# Reading a nanobody interface with PTPN20

The starting design is a 122-residue nanobody that sits on a site made mostly of loops in human tyrosine-protein phosphatase non-receptor type 20 (PTPN20).

Target: IMQEFMALELKNLPGEFNSGNQPSNREKNRYRDILPYDSTRVPLGKSKDYINASYIRIVNCGEEYFYIATQGPLLSTIDDFWQMVLENNSNVIAMITREIEGGIIKCYHYWPISLKKPLELKHFRVFLENYQILQYFIIRMFQVVEKSTGTSHSVKQLQFTKWPDHGTPASADSFIKYIRYARKSHLTGPMVVHCSAGIGRTGVFLCVDVVFCAIVKNCSFNIMDIVAQMREQRSGMVQTKEQYHFCYDIVLEV

Starting design: EVQLVESGGGVVQPGGSLRLSCAASGFTVSEYELYWYRQAAGIERELIASITSGGSTNYVDSVKGRFTISRDNSENTMYLQMNSLRAEDTGLYYCVKGYRSYYDSRYHLDYWGQGTLVTVSS

A model of the two together, with the target as the first chain:
Amino acid sequence: IMQEFMALELKNLPGEFNSGNQPSNREKNRYRDILPYDSTRVPLGKSKDYINASYIRIVNCGEEYFYIATQGPLLSTIDDFWQMVLENNSNVIAMITREIEGGIIKCYHYWPISLKKPLELKHFRVFLENYQILQYFIIRMFQVVEKSTGTSHSVKQLQFTKWPDHGTPASADSFIKYIRYARKSHLTGPMVVHCSAGIGRTGVFLCVDVVFCAIVKNCSFNIMDIVAQMREQRSGMVQTKEQYHFCYDIVLEV
Amino acid sequence: EVQLVESGGGVVQPGGSLRLSCAASGFTVSEYELYWYRQAAGIERELIASITSGGSTNYVDSVKGRFTISRDNSENTMYLQMNSLRAEDTGLYYCVKGYRSYYDSRYHLDYWGQGTLVTVSS
């Protein structure tokens, strides 16, 4: 396991980060050094505007699994985030972070707080239709309406609230149930997955989701290969050796 | 397009007060760590106060209890309230925006304002 992770860390991947490094886009990044590759970034609209987000396609046993891996939205990028979700027809957002951890803002509160008042954005109106608070994650159902066209889309957000401030969960059981629920909820478009930077916990989620799908289909899988595919499409996916080991720990519990 | 414009500097007697403002454009002040630095003649710039994106504040010992850093998110503006001013507080005061690096856990200084002059003299 550790030798696999070290081999992934040493691999020199070609790719450019020019769009994220443009001065006009620097403030759209939560972290200056976590950027999408130009070749796999998610464009916004016809002008291909910038958002810190990457398309991820993972192939296993002839099946393709399609995701958007992205950072936790900033206050200034909330409109961009909802535009991305609407334009890609995504119906699931998997949020693997609390808004504040250890006194640090990890992700802005980009959704409406209550059933009574929609979130009014420059180009969108987001309604919270209902929610359910479970032991280890929160389910929120949204209707997202683009003001200029009247186009609307239903989105389910699943916020995992039990990832510890440091390290990985001691028990994989709650995270397994979360991932299975997210997959069962998927209907259209790529699944949008984020944490704070969109590489660590997000990478674990994608890896384990692919493995679970492979197990259901009685197909082989290789965690190192899955992580290698992700890293070709967004730099640094599955950030730490501890997170990499956790991917194996989860699979053993299933 | 990032701009930081300081104002509120001037001449004040010892024991007096001033309130400095830093009007920001091109970014949202609540998303970043912000700083006040000062530079006395012939001395390197020194950090005097900071405020994190979460609102936590920190001060150098020489200004604790006398200076208060704050921000108004609706005005996209940071402030420094300076009370009980002393002659050694004389200097050019800079508003500074940081950025966060993920792999390097330190905050890094990004953009600086032009500075506003504070003179404390009798």
């Amino acid at each position: 396991i550790m030798q696999e992770f070290m081999a992934l860390e040493l691999k020199n991947l070609p790719g450019e980060f020019n769009s994220g490094n443009q001065p006009s886009n620097r403030e759209k990044n939560r972290y200056r050094d976590i950027l999408p590759y130009d070749s796999t970034r998610v464009p916004l609209g016809k002008s291909k505007d910038y958002i810190n987000a990457s398309y991820i396609r993972i192939v296993n046993c002839g099946e393709e699994y399609f995701y958007i891996a992205t950072q936790g939205p900033l206050l200034s990028t909330i409109d961009d985030f909802w535009q991305m979700v609407l334009e890609n027809n995504s119906n699931v957002i998997a949020m693997i972070t609390r808004e504040i951890e250890g006194g640090i803002i990890k992700c802005y509160h980009y959704w409406p707080i209550s059933l009574k008042k929609p979130l009014e954005l420059k180009h969108f109106r987001v309604f919270l239709e209902n929610y359910q608070i479970l032991q280890y994650f929160i389910i929120r159902m949204f209707q997202v309406v683009e003001k200029s066209t009247g186009t609307s889309h239903s989105v389910k957000q699943l916020q995992f609230t039990k990832w510890p401030d440091h390290g990985t969960p001691a028990s994989a059981d709650s995270f397994i149930k979360y991932i299975r629920y997210a997959r069962k909820s998927h209907l259209t478009g790529p699944m949008v997955v984020h944490c704070s930077a969109g590489i660590g916990r997000t990478g674990v989620f994608l890896c384990v989701d692919v493995v679970f799908c492979a197990i259901v289909k009685n197909c082989s899988f290789n965690i190192m290969d899955i992580v290698a595919q992700m890293r070709e499409q967004r730099s640094g996916m599955v950030q730490t050796k501890e997170q990499y080991h956790f991917c194996y720990d989860i699979v053993l519990e299933v | 397009e990032v701009q930081l414009v300081e104002s509120g500097g001037g001449v004040v007697q010892p024991g007096g007060s001033l309130r400095l403002s830093c009007a920001a454009s091109g970014f949202t002040v609540s998303e970043y760590e912000l700083y006040w630095y000062r530079q006395a003649a012939g001395i390197e710039r020194e950090l005097i106060a900071s405020i994190t994106s979460g609102g936590s504040t920190n001060y150098v010992d020489s200004v604790k209890g006398r200076f208060t850093i704050s921000r108004d998110n609706s005005e996209n503006t940071m402030y420094l309230q300076m009370n009980s001013l002393r002659a050694e507080d004389t200097g050019l005061y800079y508003c500074v925006k940081g950025y966060r690096s993920y792999y390097d856990s330190r905050y890094h200084l990004d953009y600086w304002g032009q500075g506003t002059l504070v003179t404390v003299s009798s």

Numbering is sequential along each chain, with no antibody scheme. The binder's third binding loop, CDR3, runs along target residues Y31 to I34, with binder Y102 also reaching target A197, I199 and Q239. Binder K97 and D110 form salt bridges with target E27 and R32, respectively, while CDR1 meets target E27 and L74 to S76.

All structures and binding effects here are computed, not measured. Each step modifies the working design, the best one so far.

## Step 1

Problem: Binder S30, V60 and S105 have no lasting contact with the target. Would S30→R/V60→A/S105→E disrupt binding?

Solution: No, predicted binding looks undisturbed. The arginine only grazes target Y108 and the other two make no stable contact, which probably explains the tie. The starting design stays.

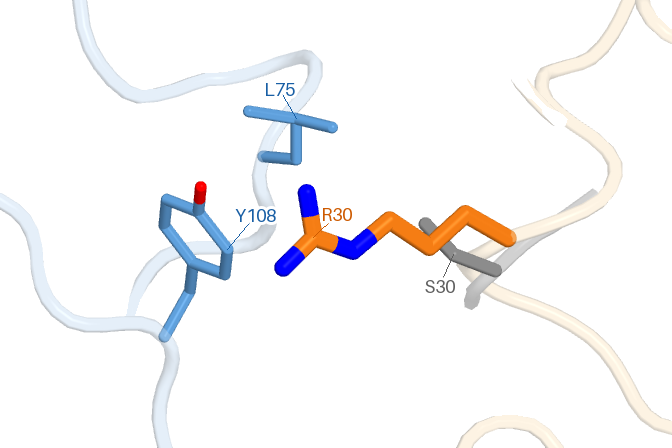
S30→R near target L75 and Y108, with the old side chain gray, the new one orange and target residues blue. Only one of the repeated predictions is pictured each time, with dashes for its possible hydrogen bonds; the discussion ignores those that don't recur across predictions.

## Step 2

Problem: Like V60 and S105, binder R106 has no regular target partner. What happens to affinity with V60→A/S105→E/R106→T?

Solution: Predicted affinity falls sharply, and the variant, which cannot be placed reliably, is dropped. The first two replacements are tolerated in step 1, so suspicion falls on R106→T, though contacts do not explain the loss.

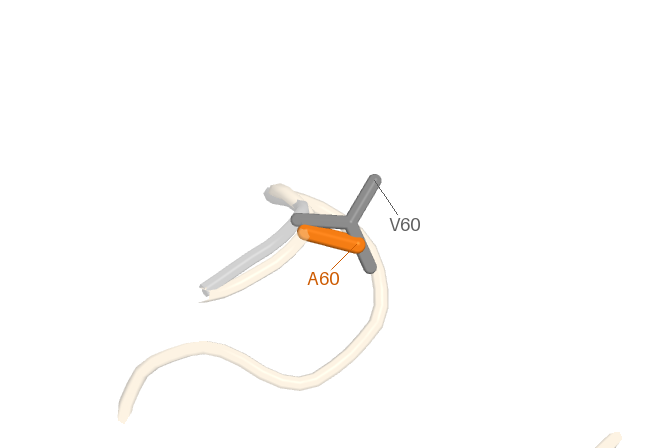
V60→A, with the old binder laid onto the new pose and no target residue near enough to draw.

## Step 3

Problem: Binder F27 grazes target E27, and binder G54 grazes target G103 and I105. Binder Y102 nestles among target Y31, I34, A197, I199 and Q239, hydrogen-bonding to Q239 and, through its backbone, to target D33. Does F27→S/G54→Y/Y102→V outperform the working design?

Solution: No, it is predicted to underperform badly, with no trustworthy binding geometry, and is discarded. Valine lacks tyrosine's reach and hydroxyl, making Y102→V the likeliest cause, although the other replacements may contribute.

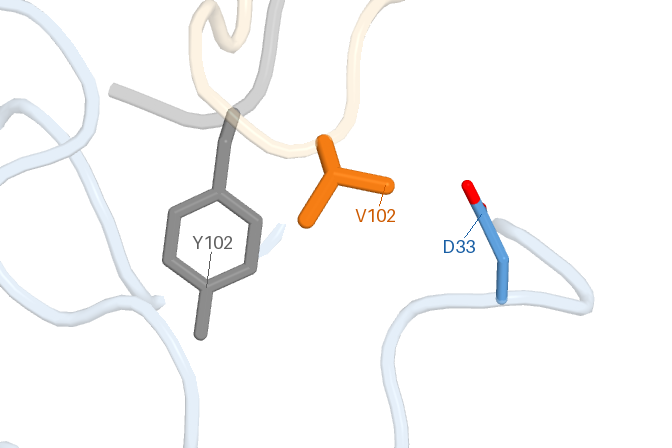
Y102→V near target D33, with the old binder laid onto the new pose.

## Step 4

Problem: Binder E31 lies against target L74 and L75, hydrogen-bonding to the backbone of L75 and S76 and to the S76 side chain. Binder D104 has no stable contact. Would E31→S/D104→G be a step backward?

Solution: Yes, modelled binding worsens greatly, so the working design stands. The variant's placement is uncertain. Serine is probably too short to keep glutamate's hydrogen bonds, and glycine may also loosen CDR3.

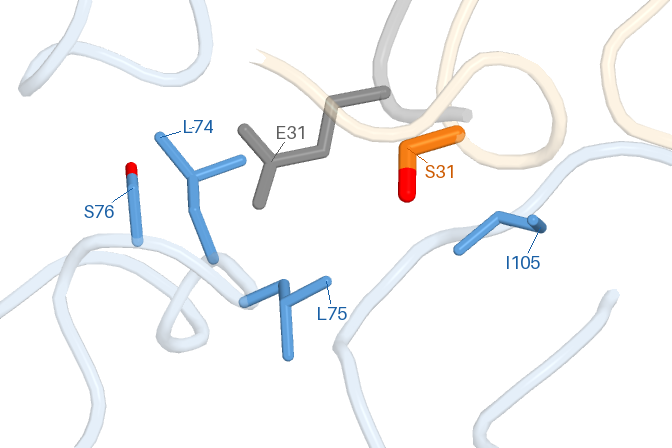
E31→S beside target L74, L75, S76 and I105.

## Step 5

Problem: Binder Y32 hydrogen-bonds to target E27, and binder Y111 brushes target R26 and E27. Binder S30, V60 and S105 lack steady partners. Is S30→L/Y32→W/V60→A/S105→E/Y111→H a favourable change?

Solution: Yes, the prediction is favourable, and this becomes the working design. Binder W32 trades the hydrogen bonds for packing against target E27. Binder K97 also presses against E27, and binder R100 against target I104. Closer packing may be the benefit, but no single replacement can take the credit.

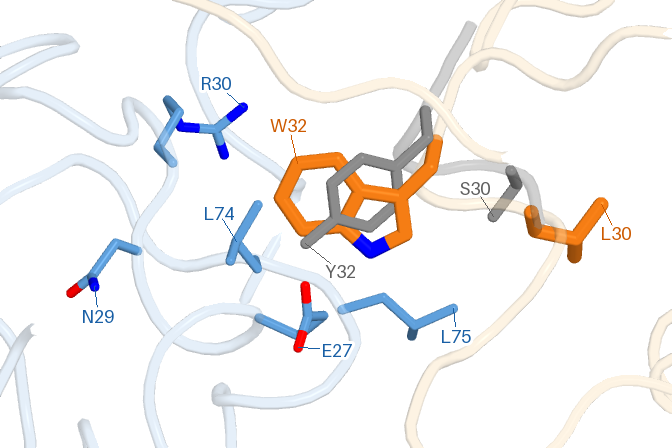
Y32→W and S30→L with target E27, N29, R30, L74 and L75.

## Step 6

Problem: Binder W32 and Y99 rest on target E27 and R32, respectively, while binder Y107 has no firm contact. Does W32→Y/Y99→W/Y107→W weaken the interaction?

Solution: Yes, the computed interaction weakens, and the variant is set aside. Binder Y32 recovers its hydrogen bonds and W99 still covers target R32, but the packing just gained by binder K97 and R100 disappears. The larger ring at 99 may shift these neighbours, though its effect is not isolated.

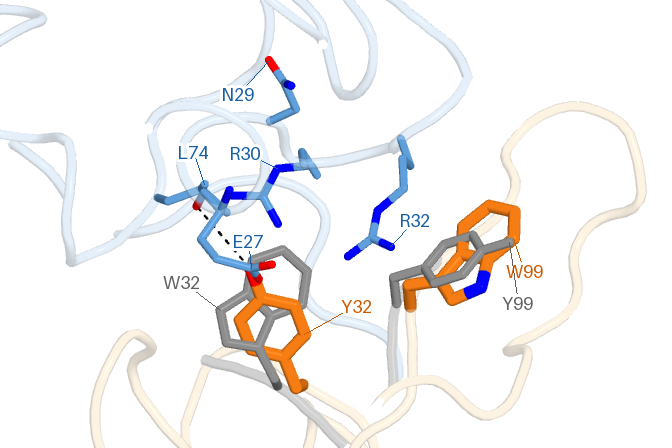
W32→Y and Y99→W with target E27, N29, R30, R32 and L74.

## Step 7

Problem: Binder W32 rests on target E27, binder S53 and G54 skim target I105, and binder N58 and Y107 have no lasting contacts. Would W32→Y/S53→D/G54→S/N58→Y/Y107→W disrupt binding?

Solution: No, it greatly enhances predicted binding, and all five replacements carry forward. In CDR2, D53 and S54 now sit against target I105, while binder R100 leaves target I104 and hydrogen-bonds to the I105 backbone. Binder Y32 both packs against target E27 and bonds to its backbone.

Because W32→Y and Y107→W also appear in step 6, the closer fit around I105 is the more plausible source of the gain. Even small polar side chains offer surface for an isoleucine to lean on.

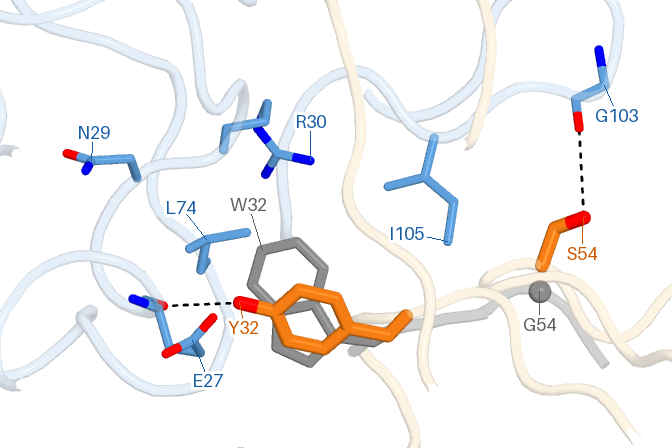
W32→Y and G54→S with target E27, N29, R30, L74, G103 and I105.

## Step 8

Problem: Neither binder Y58 nor L109 engages the target consistently. What happens to affinity with Y58→N/L109→F?

Solution: Predicted affinity holds steady, and the working design is unchanged. Neither new residue finds a partner, and binder Y103 stops packing against target D33 at no evident cost. This suggests that Y58 contributes little to the previous gain.

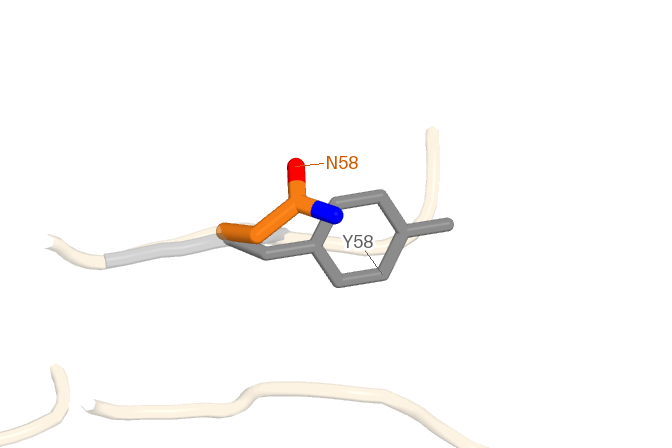
Y58→N, with no target residue close enough to draw.

## Step 9

Problem: Binder Y58, V96 and E105 all lack stable target contacts. Does Y58→N/V96→A/E105→Y outperform the working design?

Solution: No, it underperforms in the prediction and is not kept. Binder Y105 and Y32 gain hydrogen bonds to target Q239 and E27, respectively, but binder K97 loses its packing against E27. Trimming V96 may weaken support for the base of CDR3. Extra hydrogen bonds do not guarantee improvement.

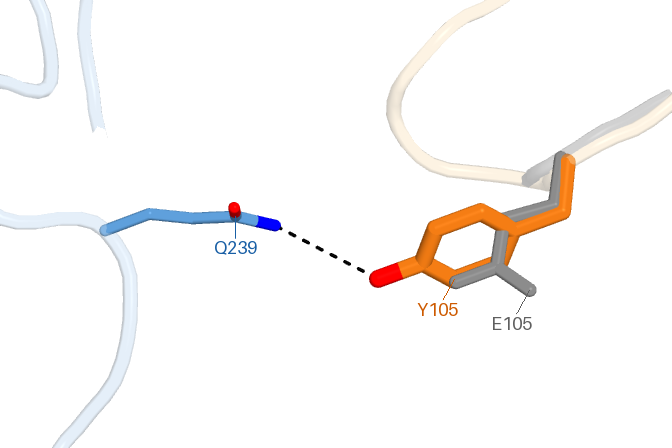
E105→Y beside target Q239.

## Step 10

Problem: Binder V29 and Y58 make no sustained contact with the target. Would V29→F/Y58→N be a step backward?

Solution: Yes, modelled binding worsens greatly, and the variant is dropped. Neither new residue engages the target, yet binder E31 loses its L75 packing and S76 hydrogen bonds and forms a salt bridge with target R30. Binder T28 now meets target L75 and S76. Since Y58→N is tolerated in step 8, the bulky phenylalanine probably reshapes CDR1.

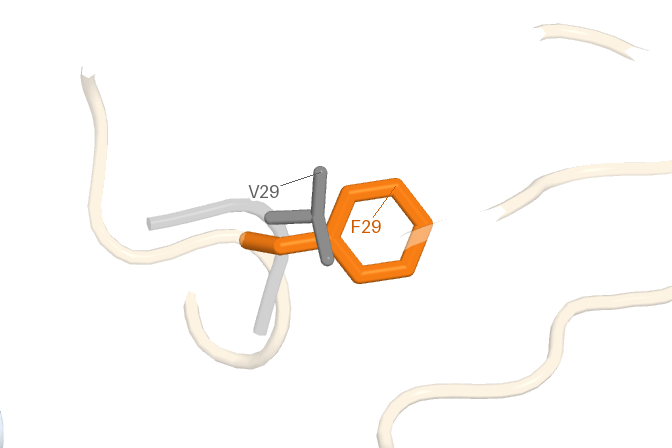
V29→F, with no target residue near enough to show.

## Step 11

Problem: Binder E33 has no steady partner, binder S54 lies against target I105, and binder S101 hydrogen-bonds to target D33. Is E33→H/S54→T/S101→T a favourable change?

Solution: Yes, it is predicted to be favourable and becomes the working design. T54 stays against I105, while T101 packs against D33 in place of the hydrogen bond and binder Y103 gives up its packing there. Binder H33 has no stable contact. Threonine's extra methyl group may improve the fit, but the three effects cannot be separated here.

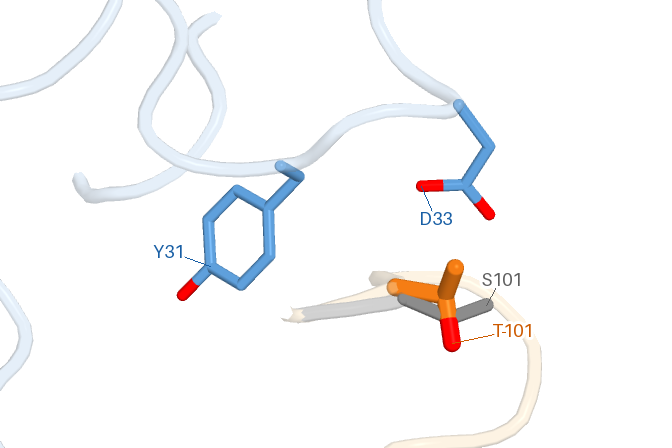
S101→T beside target Y31 and D33.

## Step 12

Problem: Binder K97 forms a salt bridge with target E27, and binder Y99 covers target R32. Binder R100 lies against target Y31 and bonds to the backbones of R32 and I105, though it sits near the target's positive R30 and K106. Does K97→Y/Y99→E/R100→E weaken the interaction?

Solution: Yes, the computed interaction weakens severely, no dependable pose emerges, and the variant is rejected. Glutamates might seem suited to this positive patch, but losing the salt bridge and the large packing surfaces probably outweighs any attraction.

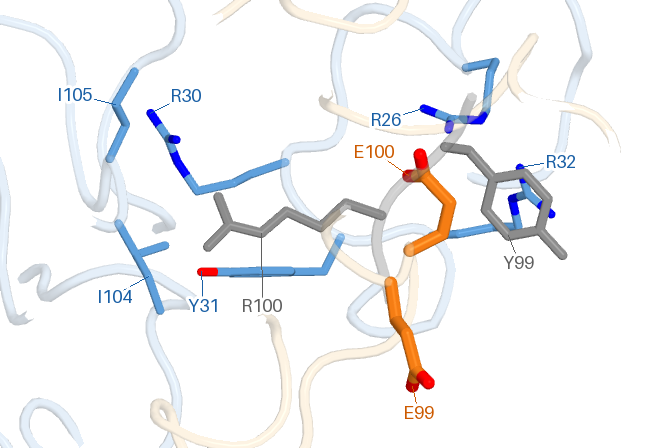
R100→E and Y99→E with target R26, R30, Y31, R32, I104 and I105.

## Step 13

Problem: Binder L30 lightly brushes target L75, and binder Y58 has no firm contact. Would L30→R/Y58→N disrupt binding?

Solution: No, predicted binding looks undisturbed, and the working design stays. The arginine lies against L75 and its backbone hydrogen-bonds to target Y108, while binder E31 adds packing against target S76 and Y108. These extra contacts bring no clear benefit, perhaps because ordering a flexible arginine has a cost.

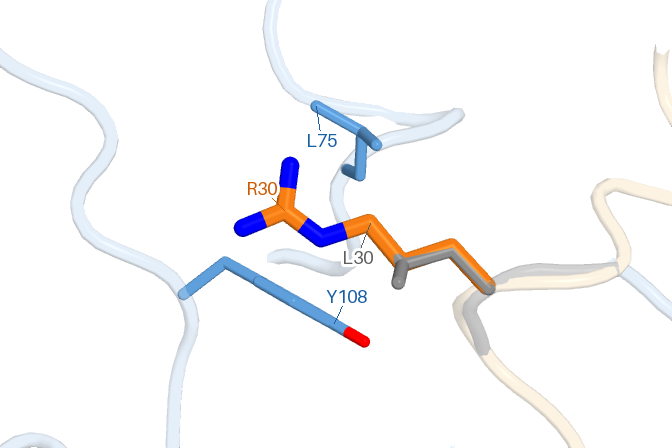
L30→R beside target L75 and Y108.

## Step 14

Problem: Binder T28 skims target L75 and S76, binder L30 skims L75, and binder T54 rests on target I105. What happens to affinity with T28→I/L30→R/T54→S?

Solution: Predicted affinity holds steady, so the replacements are not adopted. I28 packs against L75 and S76, but the arginine and serine make only glancing contacts, and binder F27 loses its packing against target E27. Small gains and losses may cancel.

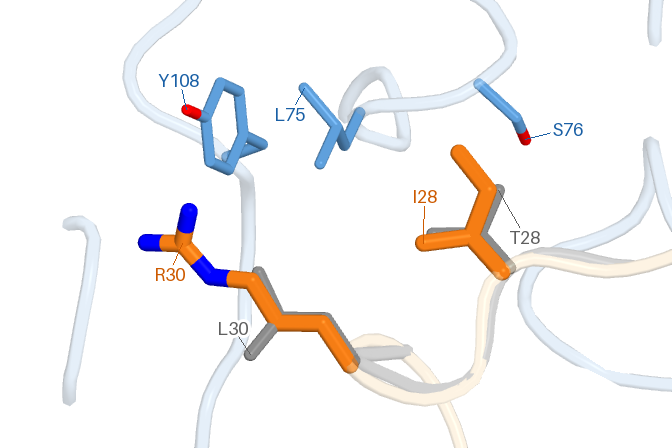
T28→I and L30→R with target L75, S76 and Y108.

## What this target wants

The best design comes from step 11 and builds on steps 5 and 7. It has a confidently modelled interface and is predicted to bind far better than the start.

Final design: EVQLVESGGGVVQPGGSLRLSCAASGFTVLEYHLYWYRQAAGIERELIASITDTGSTYYADSVKGRFTISRDNSENTMYLQMNSLRAEDTGLYYCVKGYRTYYDERWHLDHWGQGTLVTVSS

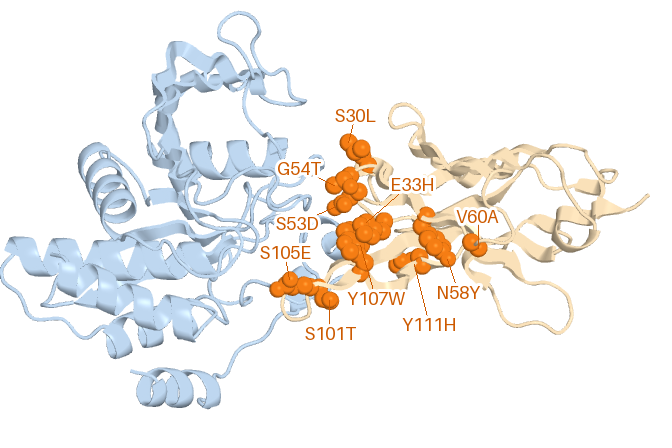
The final complex, with the target pale blue, the binder pale orange and side chains that differ from the start as orange spheres.

The predictions favour a CDR3 that follows target Y31 to I34, with aromatic rings at binder 99, 102 and 103, arginine at 100 and a compact threonine at 101. Binder K97 and D110 supply opposite charges for target E27 and R32. In CDR1, they favour glutamate at 31 to reach target L75 and S76, and an aromatic ring at 32 against target E27. In CDR2, small polar side chains at 53 and 54 appear to suit target I105.

Binder positions 30 and 58 look tolerant. The predictions argue against bulk at 29, shrinking 31 or 102, and acidic residues at 99 and 100, although each is tested only alongside other replacements. They also favour keeping binder V96 and R106, which may support the binding loop without steadily touching the target.